The binder covers a surface of a Mesorhizobium thioesterase family protein made up mostly of β-strands and their adjoining loops. Hydrophobic side chains lie among the strands, with charged ones nearby.

Target sequence: MMWPLRIENPIFLQTIYGNYPDLSSVEVISAKMDREGPTMHLSFISTILPYRPPAKWGAFNAVSFGLEFIAVESVSLRKFESHGRSSIRMWDDAGKILLTCEGAVRLSLTSRWMRIHGISGYLLSQ

Starting minibinder, 63 residues: DEEEPDSFEIVYDEDNSLTAFDVSPGPDGKLNAIAIFKDKEDAEKIKEQFKKLGYNSEVILVN

All structures and binding outcomes here are computed, and none has been checked by experiment. Residues belong to the binder unless attributed to the target.

## L18I, T19V and Y55G

What follows from L18I, T19V and Y55G, when L18 rests on target M33, and T19 and Y55 hydrogen-bond to the backbones of target R35 and F80, respectively?

Predicted binding hardly changes, so the starting design remains the current lead. I18 and V19 preserve the old contacts, while G55 loses its link to the target, suggesting that the tyrosine is dispensable here.

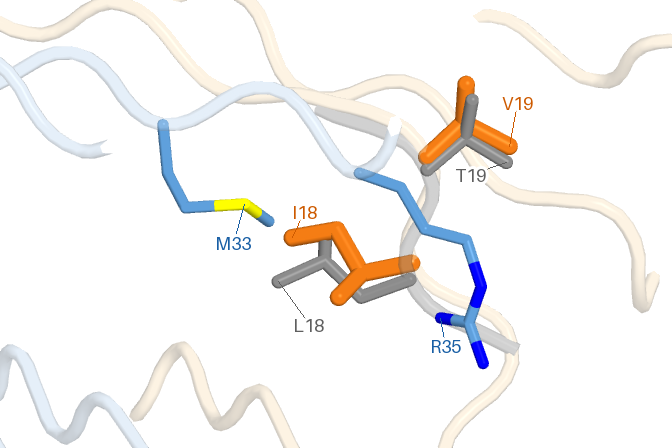
T19V and L18I beside target M33 and R35, with old side chains gray, new ones orange and target residues blue. The close-ups each come from a single predicted structure, whose polar contacts are dashed; the text follows the consensus of the predictions, so the two can differ.

## N16S

Loop residue N16 only grazes target R35, so what does N16S do?

It is predicted to strengthen binding, and this mutant becomes the current lead. S16 makes a backbone hydrogen bond with target R35, perhaps because a smaller side chain lets the loop settle closer.

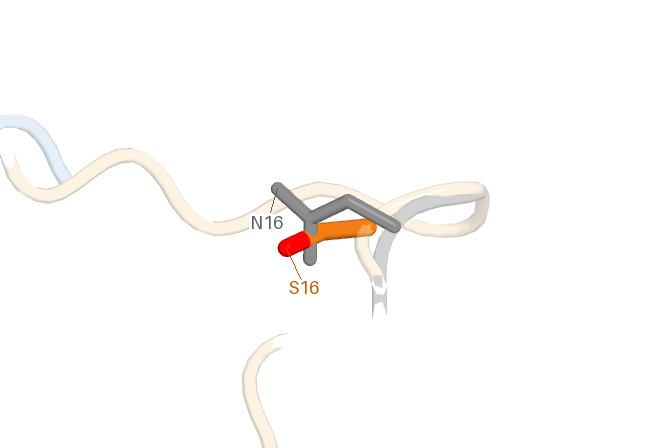
N16S, with no target residue near enough to draw.

## S7E

How does S7E fare, at a loop position that just brushes target R78?

Binding is predicted to stay level, and the mutation is set aside. E7 forms a salt bridge with target R106, but the cost of shedding water may offset that attraction.

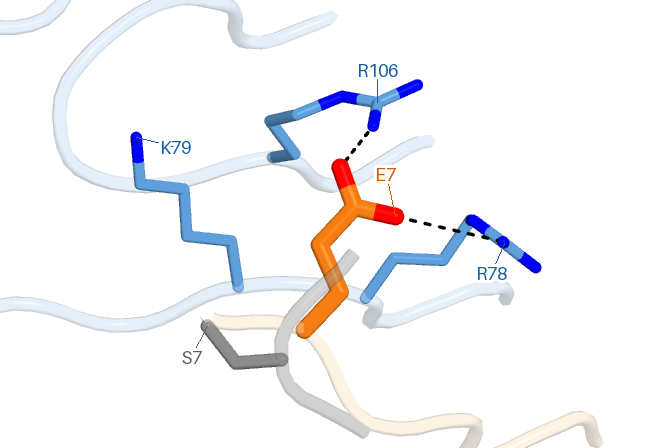
S7E with target R78, K79 and R106.

## L18F

L18 lies against target M33 and now has a backbone hydrogen bond to target R35. What comes of L18F?

Predicted binding weakens sharply. F18 scarcely reaches the methionine, and both it and E14 lose their bonds to the arginine. The rigid ring probably fits poorly where leucine sits, displacing the loop.

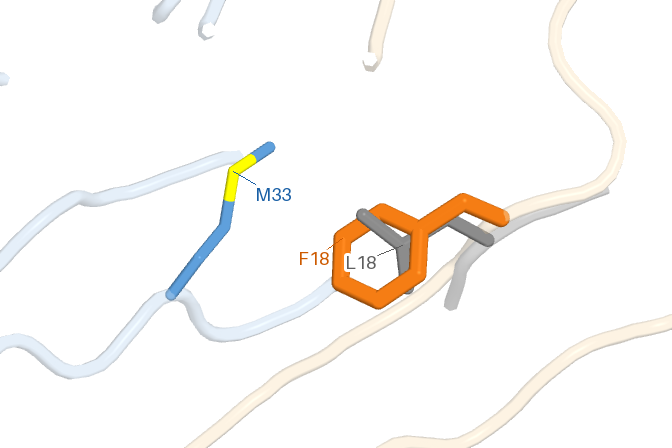
L18F beside target M33.

## E4Q

Does E4Q matter, given the faint contact between loop residue E4 and target R106?

The prediction is essentially unchanged. Q4 has no lasting partner and E9 loses a salt bridge with target R78, so neither interaction seems to contribute much.

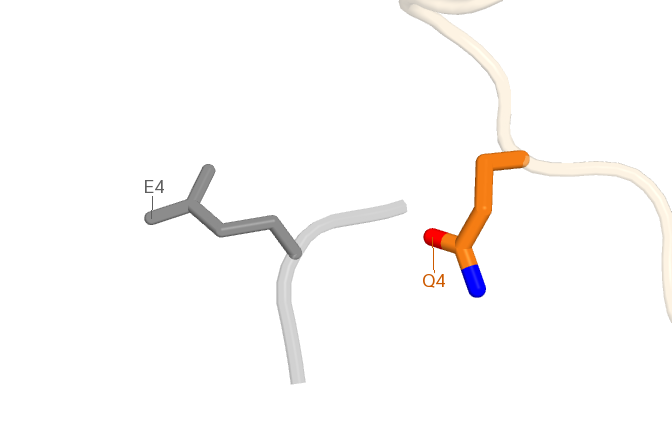
E4Q, with the old binder laid onto the new pose and no target residue within drawing range.

## S7D, L18E and A20I

What happens with S7D, L18E and A20I, where S7 skims target R78, L18 engages target M33 and R35, and A20 lightly meets target M33 and D34?

This mutant is predicted to weaken binding greatly, and no reliable bound arrangement emerges. Placing a charge against methionine is a plausible cause, though the three effects cannot be separated.

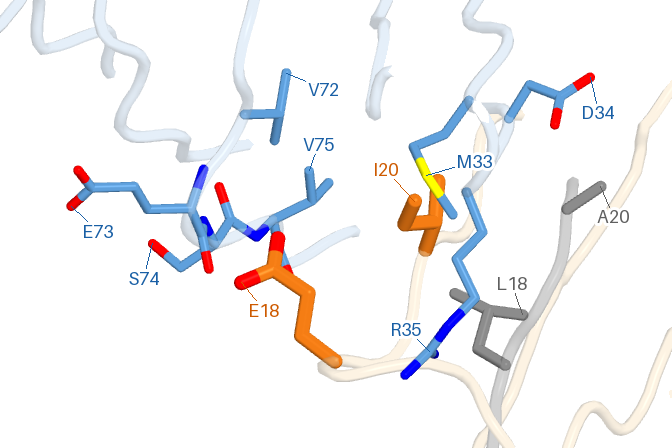
L18E and A20I laid onto the earlier design's pose, near target residues including M33, D34 and R35.

## S24Y

S24, in the second strand, makes only glancing contact with target I29 and S30. What does S24Y bring?

The result is much weaker predicted binding. The binder shifts, leaving Y24 loosely beside target E73 and S74, and E14 loses its bond to target R35. The original pose may lack room for the ring.

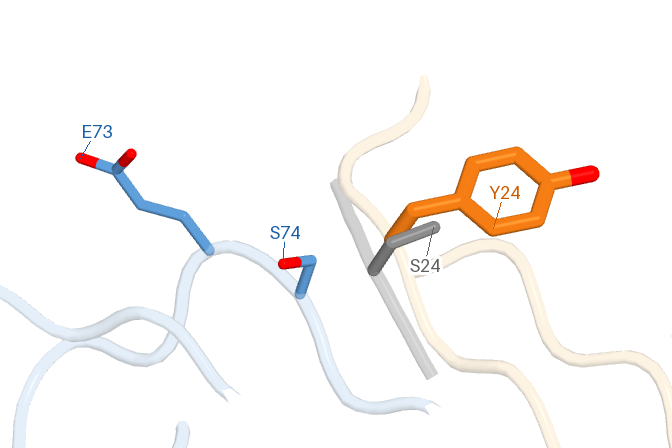
S24Y near target E73 and S74, with the old binder laid onto the new pose.

## I10W, A20G and L31F

I10 packs and pairs backbones with target L77, A20 grazes target M33 and D34, and L31 covers target F80 and S82. How do I10W, A20G and L31F compare?

Together they are predicted to weaken binding severely, and the binder cannot be placed with confidence. Tryptophan may crowd the strand pairing and glycine may loosen the second strand, but no mutation is isolated.

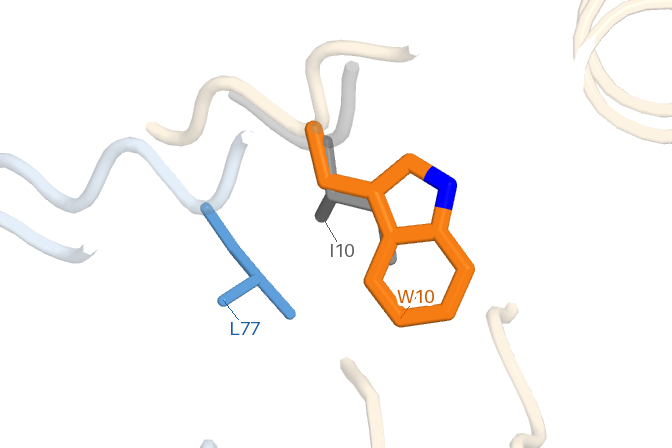
I10W beside target L77.

## F21V, D22N and L31Y

F21 nestles among target A31, K32, M33, M40, V75 and L77, D22 forms a salt bridge with target K32, and L31 touches target F80 and S82. What about F21V, D22N and L31Y?

Modelled binding falls steeply. V21 holds only target M33, N22 loses the salt bridge, and Y31 keeps leucine's partners. Emptying the phenylalanine's hydrophobic site is the likeliest cause, although the other mutations may contribute.

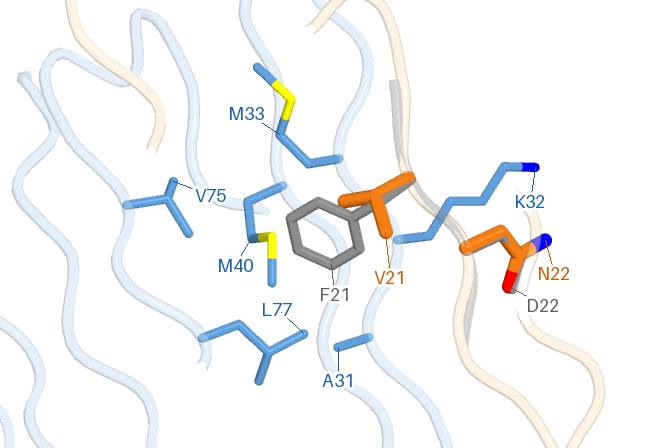
F21V and D22N with target A31, K32, M33, M40, V75 and L77.

## L18W, V23W and P25L

What do L18W, V23W and P25L do, where L18 contacts target M33 and R35, V23 pairs with target A31 and touches target F80, and P25 meets target I29?

They are predicted to weaken binding drastically, leaving no trustworthy pose. All three add bulk at existing contacts, which may hold the backbones apart.

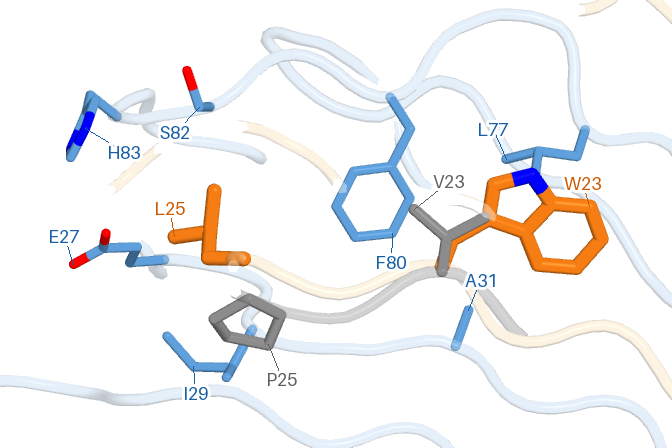
V23W and P25L among target residues including I29, A31, L77 and F80.

## T19P

T19, in the second strand, leans on target R35 and pairs with its backbone. What is the effect of T19P?

A large loss of binding is predicted. P19 barely reaches target M33 and R35, and Y12, E14 and S16 also lose their hold on that arginine. Proline lacks an amide hydrogen and restricts the backbone, which probably breaks the pairing.

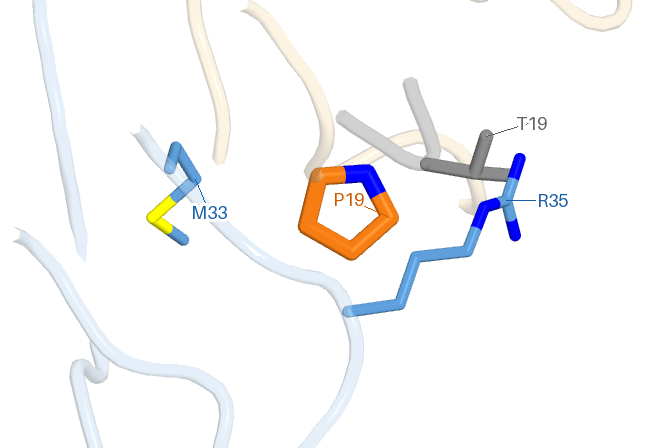
T19P with target M33 and R35.

## S7E, L31P and Y55V

S7 brushes target R78, L31 rests on target F80 and S82, and Y55 bonds to the backbone of target F80. How do S7E, L31P and Y55V act together?

They are predicted to strengthen binding, and all three enter the current lead. E7 forms a salt bridge with target R106, P31 retains target F80, and V55 has no steady contact. Meanwhile V23 gains target L77, and P25 gains target F80 and S82. Since S7E alone makes little difference, this repacking may matter more, but no single mutation can be credited.

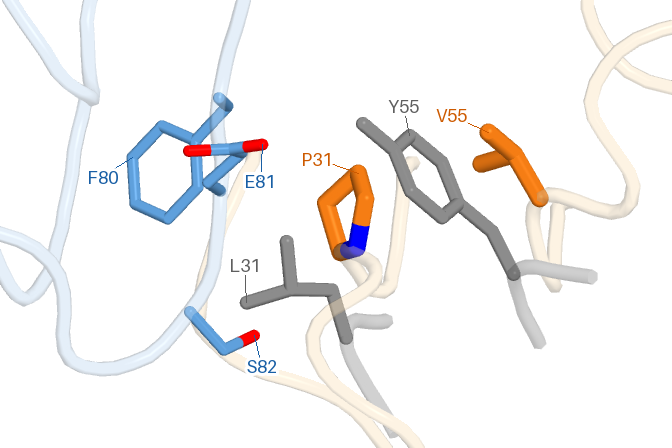
L31P and Y55V near target F80, E81 and S82.

## D22V

With D22 lying against target K32, where does D22V lead?

It is predicted to weaken binding. V22 still touches the lysine, but Y12, S16 and L18 lose contacts with target R35. An acid may suit this positive neighborhood better, though the distant losses have no clear explanation.

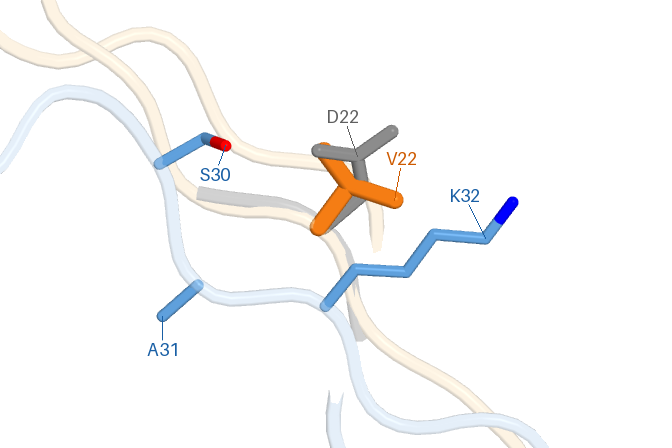
D22V with target S30, A31 and K32.

## T19Q

What does T19Q change, given threonine's packing and backbone bond with target R35?

Predicted binding is much the same, and T19 stays. Q19 gives up the packing but keeps the bond, suggesting that the backbone matters most here.

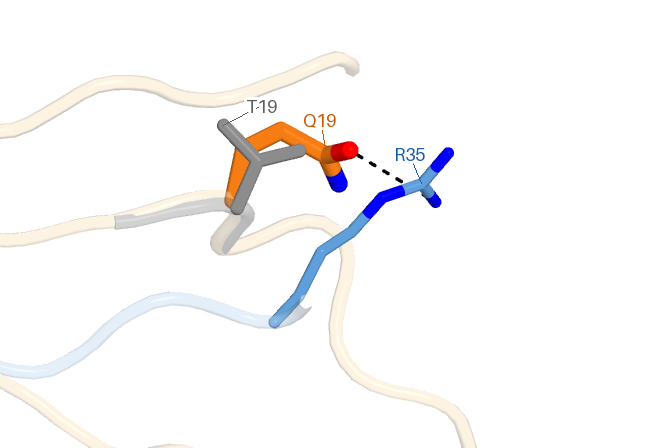
T19Q beside target R35.

## E14K

Loop residue E14 makes light contact with target R35 and E73. Does the charge reversal E14K register?

Hardly at all, according to the prediction. K14 only skims target E73, so this side chain is probably too peripheral for its charge to count.

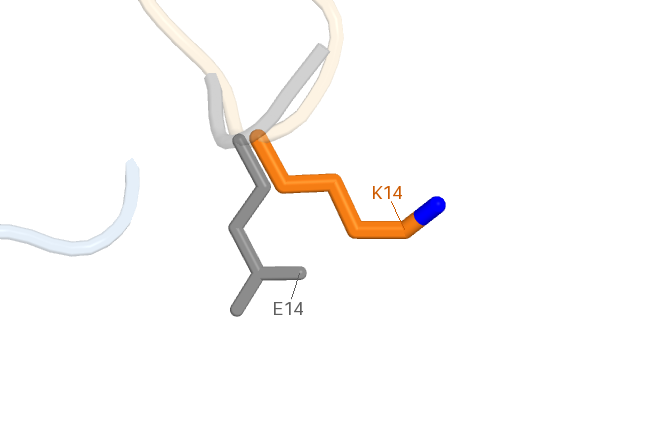
E14K, with no target residue close enough to show.

## I10L

In the first strand, I10 meets target L77 through both backbone and side chain. How does I10L do?

Stronger binding is predicted, making this mutant the current lead. L10 keeps the same contacts, so they do not explain the gain. Moving the branch point away from the backbone may improve the fit.

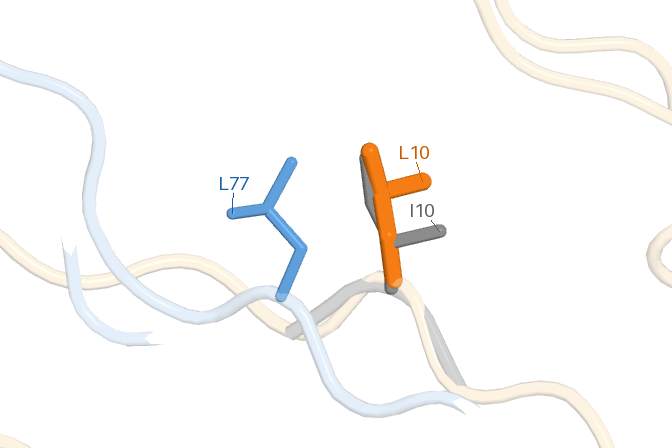
I10L beside target L77.

## E7P, Y12I and V23L

E7 engages target R78 and R106, Y12 lies on target M33, R35 and P38, and V23 touches target L77 and F80. Y12 and V23 also pair with target V75 and A31, respectively. What results from E7P, Y12I and V23L?

Predicted binding is far weaker, with no dependable pose. Losing the tyrosine's broad packing could be responsible, as could a constrained loop or crowding at position 23.

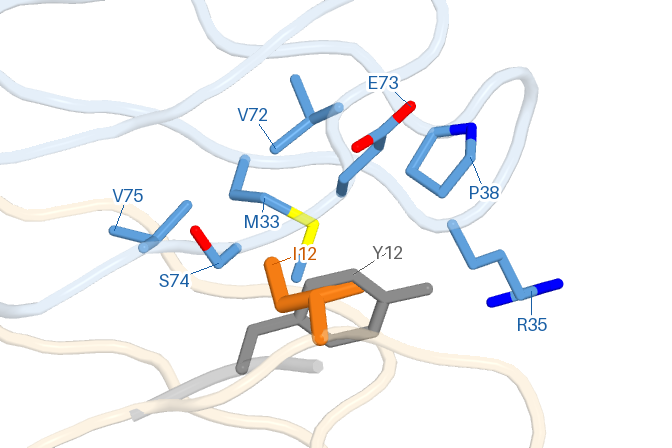
Y12I among target residues including M33, R35, P38 and V75.

## L18I, G29Y and K38E

L18 contacts target M33 and R35, G29 shares a backbone bond with target S82, and K38 sits near the like-charged target R35. What do L18I, G29Y and K38E add up to?

Predicted binding holds steady, and the current lead stands. E38 gains a salt bridge with target R35, Y29 keeps the backbone bond, and I18 retains only target M33. D6 loses its salt bridge with target K79, so gains and losses may cancel.

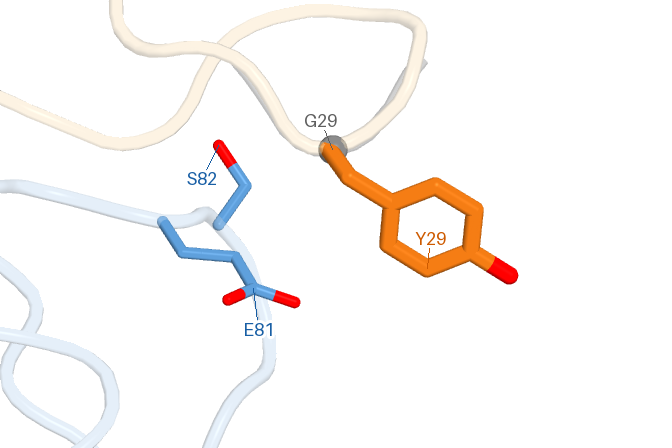
G29Y near target E81 and S82.

## What does this target want from a binder?

The best design overall carries S7E, I10L, N16S, L31P and Y55V. Its interface is confidently modelled, and it is predicted to bind far more strongly than the start.

Final sequence: DEEEPDEFELVYDEDSSLTAFDVSPGPDGKPNAIAIFKDKEDAEKIKEQFKKLGVNSEVILVN

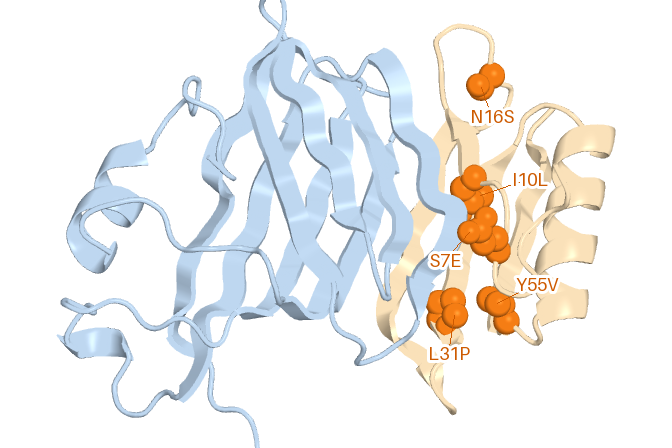
The final complex, with the target pale blue, the binder pale orange and side chains that differ from the start as orange spheres.

The predictions favor backbone pairing along two stretches: F8, L10 and Y12 with target R78, L77 and V75, and T19, F21 and V23 with target R35, M33 and A31. They favor keeping aromatics at 12 and 21, leucine at 10, leucine or isoleucine at 18, and compact residues at 23, 25 and 31 around target F80, though several of these preferences rest on combined mutations. Serine at 16 suits the loop by target R35, and aspartate at 22 does better than valine beside target K32.

They disfavor proline at 19 and bulky rings at 18 or 24, and, less certainly, a charge at 18, tryptophan at 10, a larger residue at 23 or smaller ones at 12 and 21. Charge changes around the rim offer little predicted benefit by themselves.